# Shaping a nanobody against a HipA N-terminal domain protein

The target is a HipA N-terminal domain-containing protein from Actinomycetes, possibly a single domain of it. Its site combines helices and loops, with nonpolar side chains lying among charged ones.

Target sequence: MTRTLLVHLEGVLAGTLSMSSGGTLSFEYDEDYRSGPDPTPLSLSMPLATRRHKQRAVLPFVQGLLPDNVQALEAMARTFQVSARSPFALLEHIGHDVAGALQLVRPGEPSEDAAADRSSR

Starting nanobody: QVQLQESGGGLVQPGGSLRLSCAASGSFSSNAWMGWYRQAPGKQREPVAISIRSISLQYAEPVKGRFTISRDNAQNKVYLQMNSLKPEDTAVYYCWLFDISTFSESWGQGTQVTVSS

Co-folded model of the target and the binder:
């Protein structure tokens, strides 16, 4: 069954990242995002002129959101009880903590932590 | 370099409660993840409850509904409230910090929790 993550840039839905049951990644830009004012591509390997991107373009983008450090990947995989060989599975758990202004969230989950702070007791 | 200091472990009867506390000091990012692992004798260290910044709290299945993790970011502390304790919860509990900016792990020395009649 295909699994999906909604990709937001600075709070705006930019597109959908998908993984097939066989583990193949794809990404589709949101049309309103592509045709909106002053859009920014999420990656140089995924130009806005192309709405849908397949494994070859998407995998480097997804891997760039994760650490290169093997020990860090293993710590994440251990903590979340997922395979370190599945970037998608890791992002299902850490998508709010990836680089910069990007957030990757499961459909139906909040895309933003409305400053609900950690320091409440 | 990060230092983690746990407290609050001890001996408690089944059904009882304990609250673990961990103070973090040293140099680490404000986005660091904090949480608790445990290790029972003869078993591997396993995650118990993880606070992913302010966004996500994740619990191991055996503790869901019984344990609650919370953070005090102003004091760099994390807590684990353990209710309805069972003998199976007997373990050394370790405070854990993962600095996402440097991808480094830090561990406390551990605090013993023993649940016994």
């Amino acid at each position: 069954m295909t699994r999906t993550l909604l990709v937001h840039l600075e709070g705006v839905l930019a597109g959908t990242l998908s993984m097939s049951s066989g583990g193949t990644l794809s990404f589709e830009y949101d049309e309103d995002y592509r045709s909106g004012p002053d859009p920014t591509p999420l990656s140089l390997s995924m130009p806005l002129a192309t709405r849908r991107h397949k494994q070859r373009a998407v995998l480097p983008f997804v891997q760039g959101l994760l650490p290169d450090n093997v020990q860090a990947l293993e710590a994440m995989a251990r903590t979340f009880q997922v395979s370190a060989r599945s970037p998608f599975a890791l992002l299902e758990h850490i998508g709010h903590d990836v680089a910069g202004a990007l957030q990757l969230v499961r459909p139906g989950e909040p895309s933003e932590d409305a400053a609900a702070d950690r320091s409440s007791r | 370099q990060v230092q983690l200091q746990e407290s609050g472990g001890g001996l408690v009867q089944p059904g009882g409660s304990l609250r673990l506390s961990c103070a973090a000091s040293g140099s680490f990012s404000s986005n660091a993840w904090m949480g608790w692992y445990r290790q029972a004798p003869g078993k591997q260290r396993e995650p118990v409850a993880i606070s992913i910044r302010s966004i996500s709290l994740q619990y191991a299945e055996p503790v869901k509904g019984r344990f609650t993790i919370s953070r005090d970011n102003a004091q760099n502390k994390v807590y684990l409230q353990m209710n309805s304790l069972k003998p199976e919860d007997t373990a050394v509990y370790y405070c854990w910090l993962f600095d996402i900016s440097t991808f480094s792990e830090s561990w406390g020395q551990g605090t013993q929790v023993t649940v016994s009649s």

On the target, the helices supply A72, A75, M76, R78, T79, F80, H93 and I94, while the loops include P67, H96 and D97. Numbering is sequential along each chain and follows no antibody scheme.

All structures and outcomes here are computed from models of the interface, not measured. Each round makes replacements in the template, the best nanobody so far, and is compared with it.

## Round 1

Problem: What does Q58->G do in CDR2?

Solution: It is predicted to diminish binding sharply. Glutamine rests against target F80 and hydrogen-bonds to target H93. Glycine has no side chain for either job, and the variant cannot be placed reliably.

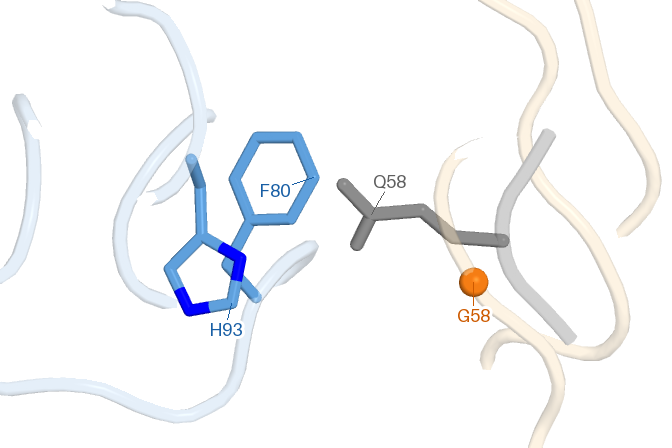
Q58->G beside target F80 and H93, with the old side chain gray, the new one orange and target residues blue. Each close-up shows one of several predicted models, with close polar atoms joined by dashes; the text follows the consensus of the predictions, so the two can differ.

## Round 2

Problem: How does I52->K fare in CDR2?

Solution: Predicted binding diminishes greatly, and no dependable pose emerges. Isoleucine lies against target F80, so lysine probably brings an unwelcome charge to a nonpolar contact.

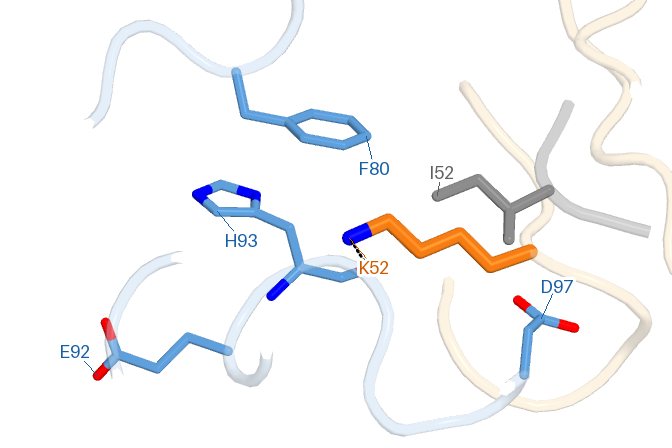
I52->K with target F80, E92, H93 and D97.

## Round 3

Problem: What follows from Q58->E?

Solution: This replacement is predicted to boost binding and enters the template. Glutamate keeps both the packing against target F80 and the hydrogen bond to target H93. With the contacts unchanged, one possible explanation is that a carboxylate accepts that bond better than an amide.

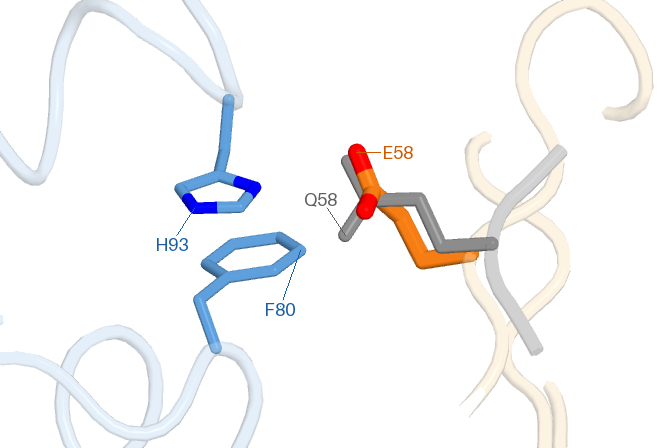
Q58->E with target F80 and H93.

## Round 4

Problem: What does E105->Y do in CDR3?

Solution: It is predicted to diminish binding severely. Glutamate touches target A75 and forms a salt bridge with target R78. Bulky, neutral tyrosine cannot supply that charge pairing, which may be why the pose becomes uncertain.

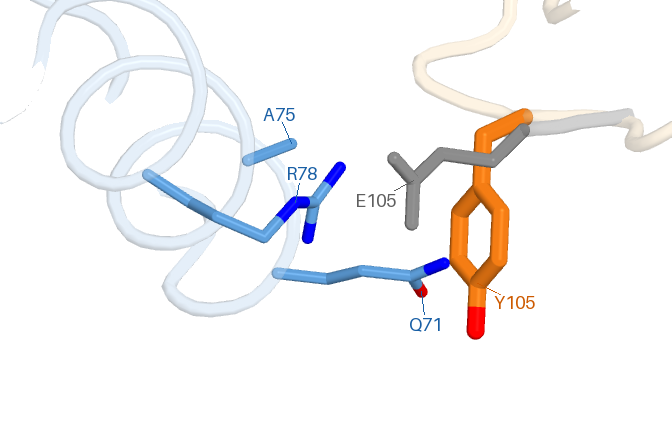
E105->Y laid onto the earlier pose, with target Q71, A75 and R78.

## Round 5

Problem: How does I52->S/S56->G/F103->Y compare?

Solution: Predicted binding is about the same, so the template stays. In CDR2, S52 gives up target F80, and G56 loses a faint contact with target H96. In CDR3, Y103 keeps target P67 and A72 but trades N69 for M76.

The pose shifts: binder R53 loses its salt bridge to target D97, while binder S54 hydrogen-bonds to that aspartate and binder I55 reaches target F80. These gains may offset the losses.

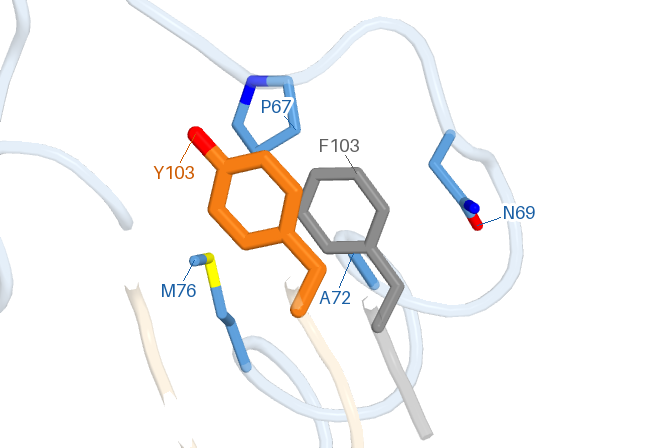
F103->Y with target P67, N69, A72 and M76.

## Round 6

Problem: What happens with E58->S?

Solution: The change is predicted to diminish binding. Serine still touches target F80, but the hydrogen bond to target H93 disappears, probably because the side chain is too short.

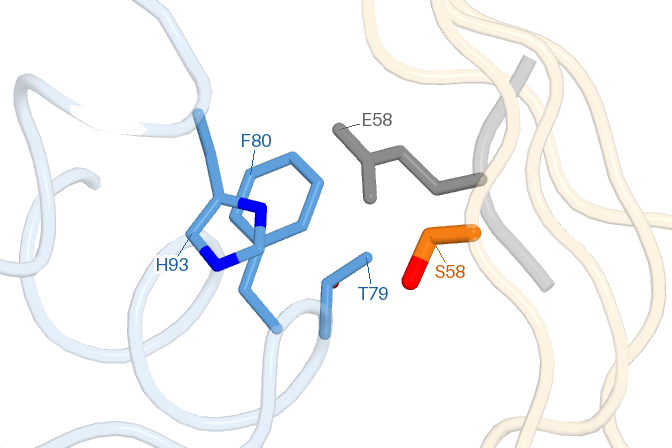
E58->S with target T79, F80 and H93.

## Round 7

Problem: And E58->A?

Solution: Alanine is predicted to diminish binding greatly, leaving no trustworthy pose. Its methyl group cannot hydrogen-bond to target H93 as glutamate does, and offers target F80 less surface.

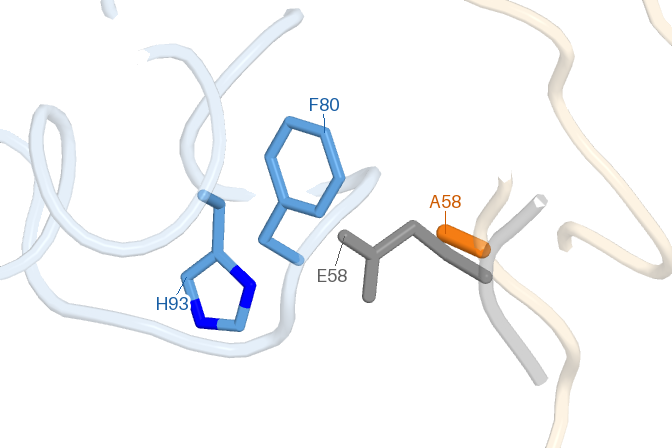
E58->A with target F80 and H93.

## Round 8

Problem: What does F103->W do in CDR3?

Solution: It is predicted to boost binding and is carried forward. Phenylalanine contacts target P67, N69 and A72, whereas tryptophan lies against P67 and M76. The larger ring plausibly covers these nonpolar side chains better.

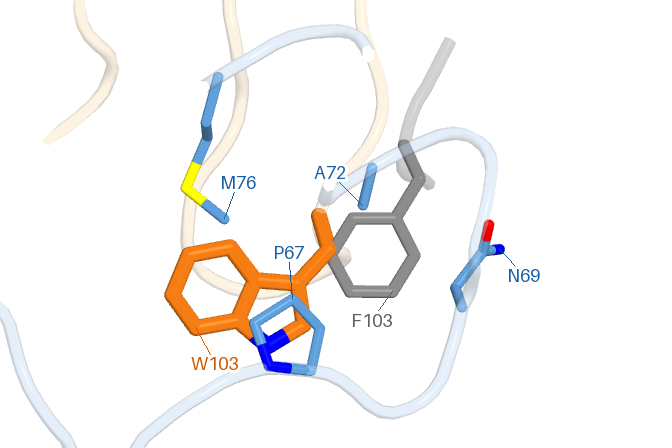
F103->W with target P67, N69, A72 and M76.

## Round 9

Problem: How does W33->M/I55->S fare?

Solution: The pair is predicted to boost binding and joins the template. In CDR1, methionine keeps target F80 and I94 but gives up tryptophan's contact with M76 and hydrogen bond to D97. In CDR2, I55 only grazes target E112, and serine has no lasting partner.

Binder W103 now reaches target I94. That repacking may help, but the contacts do not clearly explain the gain, and neither replacement is tested alone.

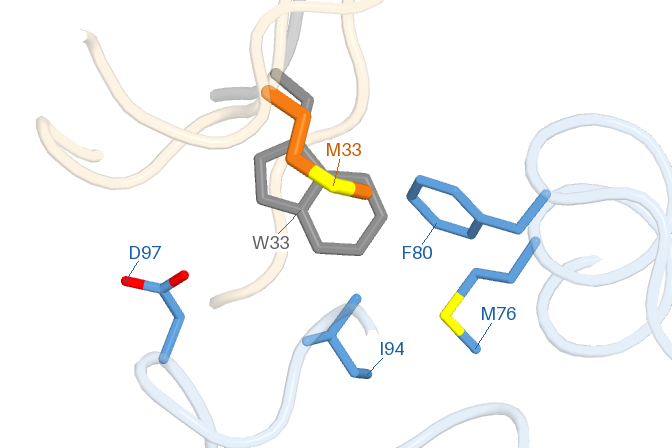
W33->M with target M76, F80, I94 and D97.

## Round 10

Problem: What comes of N31->D/I50->T/E58->G?

Solution: Together they are predicted to diminish binding steeply, with no reliable pose. In the template, N31 brushes target D97, I50 meets target T79, and E58 engages target F80 and H93. Round 1 makes glycine a suspect, though a negative charge near target D97 or poorer packing by threonine could contribute.

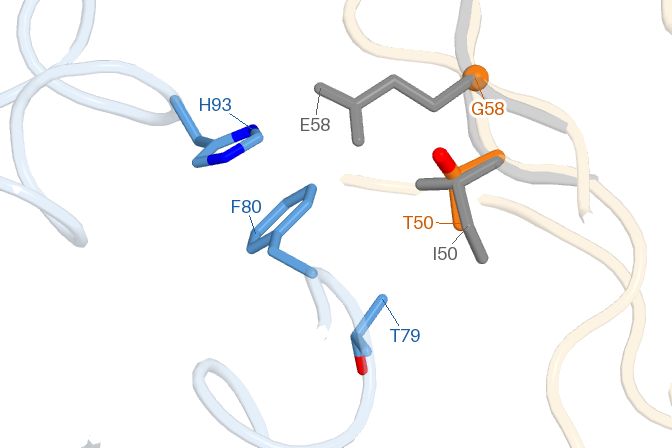
I50->T/E58->G laid onto the earlier pose, with target T79, F80 and H93.

## Round 11

Problem: What does I52->L do?

Solution: Predicted binding holds level, and the template keeps isoleucine. Leucine retains target F80 and adds I94 and D97. Binder R53 and S54 gain backbone hydrogen bonds with target D97, while R53 leaves target H96. Extra contacts need not mean a better design.

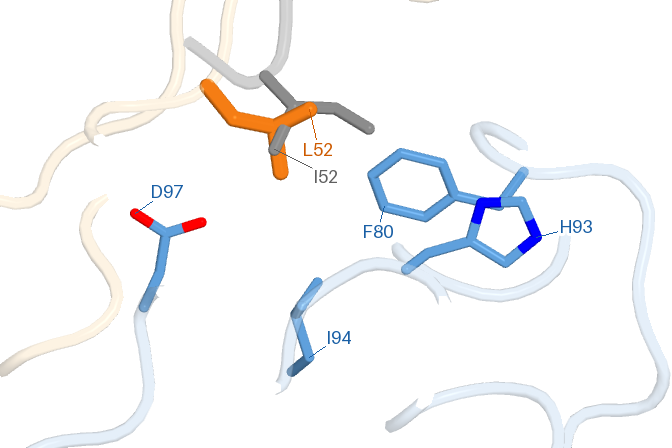
I52->L with target F80, H93, I94 and D97.

## Round 12

Problem: And I52->V?

Solution: Valine leaves predicted binding essentially unchanged and is not adopted. Like isoleucine, it sits against target F80, suggesting that this contact tolerates aliphatic side chains of different sizes.

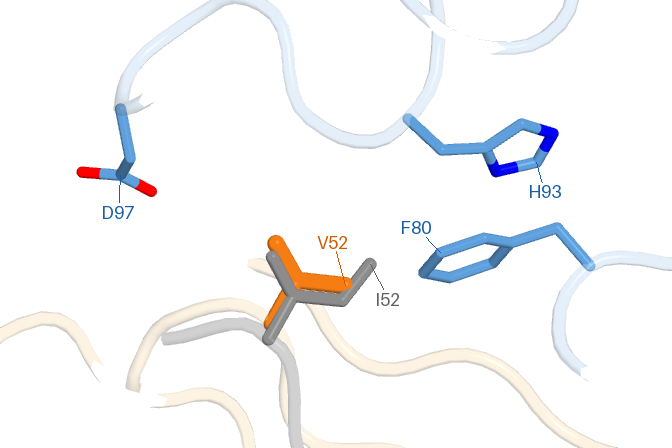
I52->V with target F80, H93 and D97.

## Round 13

Problem: How does E58->M/W96->N/E105->D compare?

Solution: The combination is predicted to diminish binding drastically, and its placement is uncertain. Methionine cannot reproduce the hydrogen bond to target H93, asparagine lacks the ring that CDR3's W96 lays on target T79, and aspartate may fall short of target R78. Their separate effects are unknown.

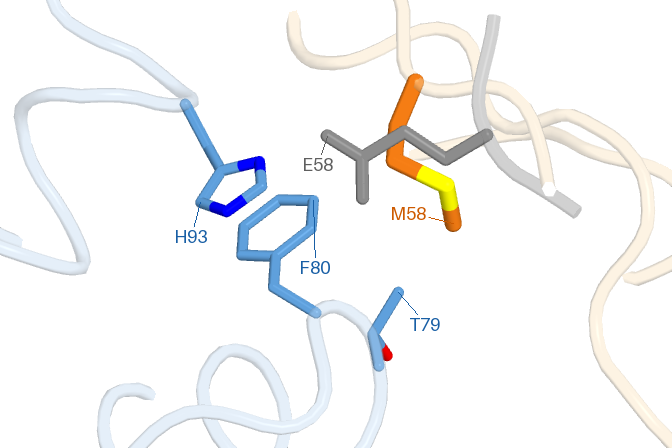
E58->M with target T79, F80 and H93.

## Round 14

Problem: What does I100->P do in CDR3?

Solution: Predicted binding diminishes sharply, with no credible pose. Isoleucine nestles against target I94 and D97. Proline restricts the backbone and removes its amide hydrogen, so it may distort the loop as well as alter that packing.

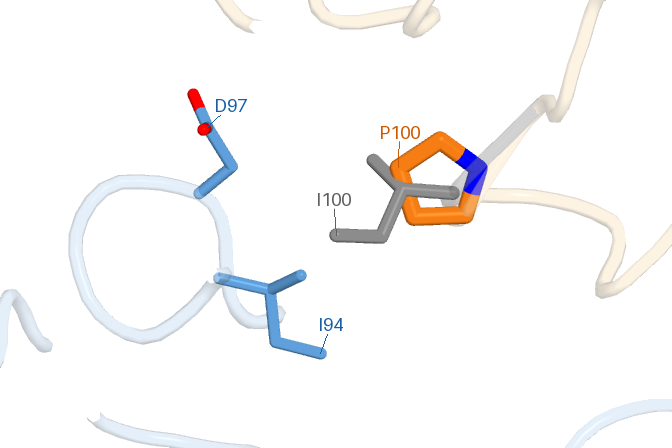
I100->P laid onto the earlier pose, with target I94 and D97.

## Round 15

Problem: What follows from R53->N/W96->Q?

Solution: These replacements are predicted to diminish binding greatly, leaving the pose unresolved. Binder R53 leans on target H96 and forms a salt bridge with target D97, while binder W96 covers target T79. Losing the charge, the ring or both could be responsible.

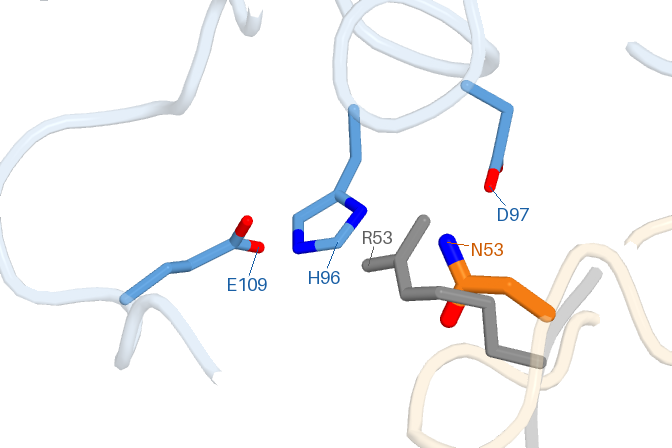
R53->N laid onto the earlier pose, with target H96, D97 and E109.

## Round 16

Problem: How does F98->Y/I100->L/S101->G fare in CDR3?

Solution: The trio is predicted to boost binding and gives a new template. Tyrosine preserves packing against target A75 and M76, and the contact with target A72 becomes a hydrogen bond to its backbone. L100 only skims target I94 and D97, and position 101 has no steady partner before or after.

Binder N31 also gains a hydrogen bond to the backbone of target D97. The new bonds may explain the gain, but no single replacement can take the credit.

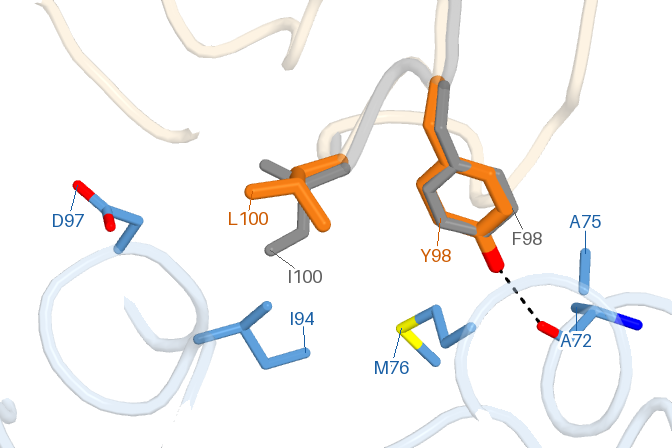
F98->Y/I100->L with target A72, A75, M76, I94 and D97.

## Round 17

Problem: What happens with Y98->F/L100->P?

Solution: This pair is predicted to diminish binding heavily. Phenylalanine touches target A72 and M76 but lacks the hydrogen-bonding hydroxyl. Proline makes no lasting contact, and binder W103 loses target L66 and V98. Since earlier templates tolerate F98, round 14 points to proline as the likelier cause.

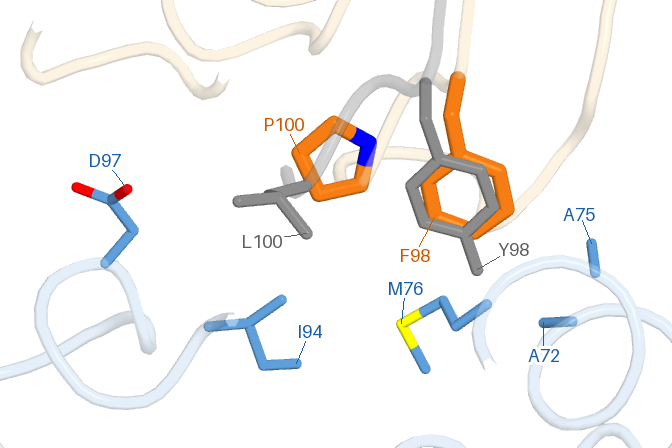
Y98->F/L100->P with target A72, A75, M76, I94 and D97.

## Round 18

Problem: What comes of E58->L/Y98->L?

Solution: Predicted binding diminishes greatly. The leucines keep target F80 and M76 respectively, but the hydrogen bonds to target H93 and A72 vanish. Binder M33, Y37 and I50 also lose some packing. Nonpolar contact alone appears insufficient at one or both positions.

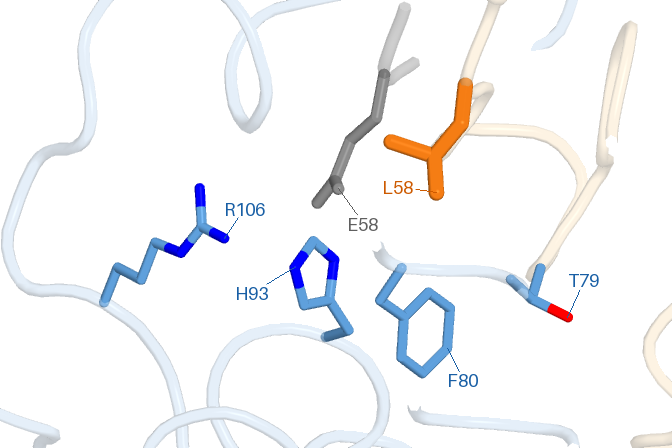
E58->L with target T79, F80, H93 and R106.

## What this target wants

The best design is the round 16 template, carrying W33->M/I55->S/Q58->E/F98->Y/I100->L/S101->G/F103->W. It is predicted to bind far better than the start, with a confidently modelled interface.

Final sequence: QVQLQESGGGLVQPGGSLRLSCAASGSFSSNAMMGWYRQAPGKQREPVAISIRSSSLEYAEPVKGRFTISRDNAQNKVYLQMNSLKPEDTAVYYCWLYDLGTWSESWGQGTQVTVSS

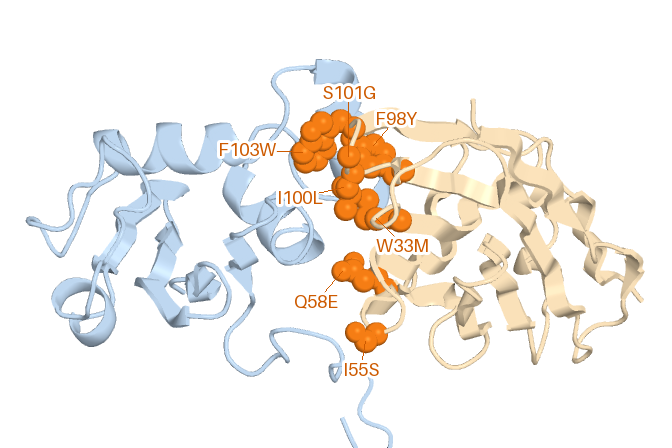
The whole final complex, with the target pale blue, the binder pale orange and side chains that differ from the start as orange spheres.

The predictions favor nonpolar cover for target T79, F80 and I94, supplied by binder M33, I50, I52 and W96 with framework P47 and Y37. Binder Y37 also hydrogen-bonds to target R78 and T79. In CDR3, tryptophan suits position 103, spanning target P67 and M76, while tyrosine at 98 combines ring packing with a bond to the backbone of target A72.

Around this core, the models favor glutamate at binder 58 for target H93, and retain salt bridges from binder E105 to target R78 and binder R53 to target D97. They tolerate leucine or valine at binder 52, but argue against lysine there, short side chains at 58, proline at 100 and tyrosine at 105.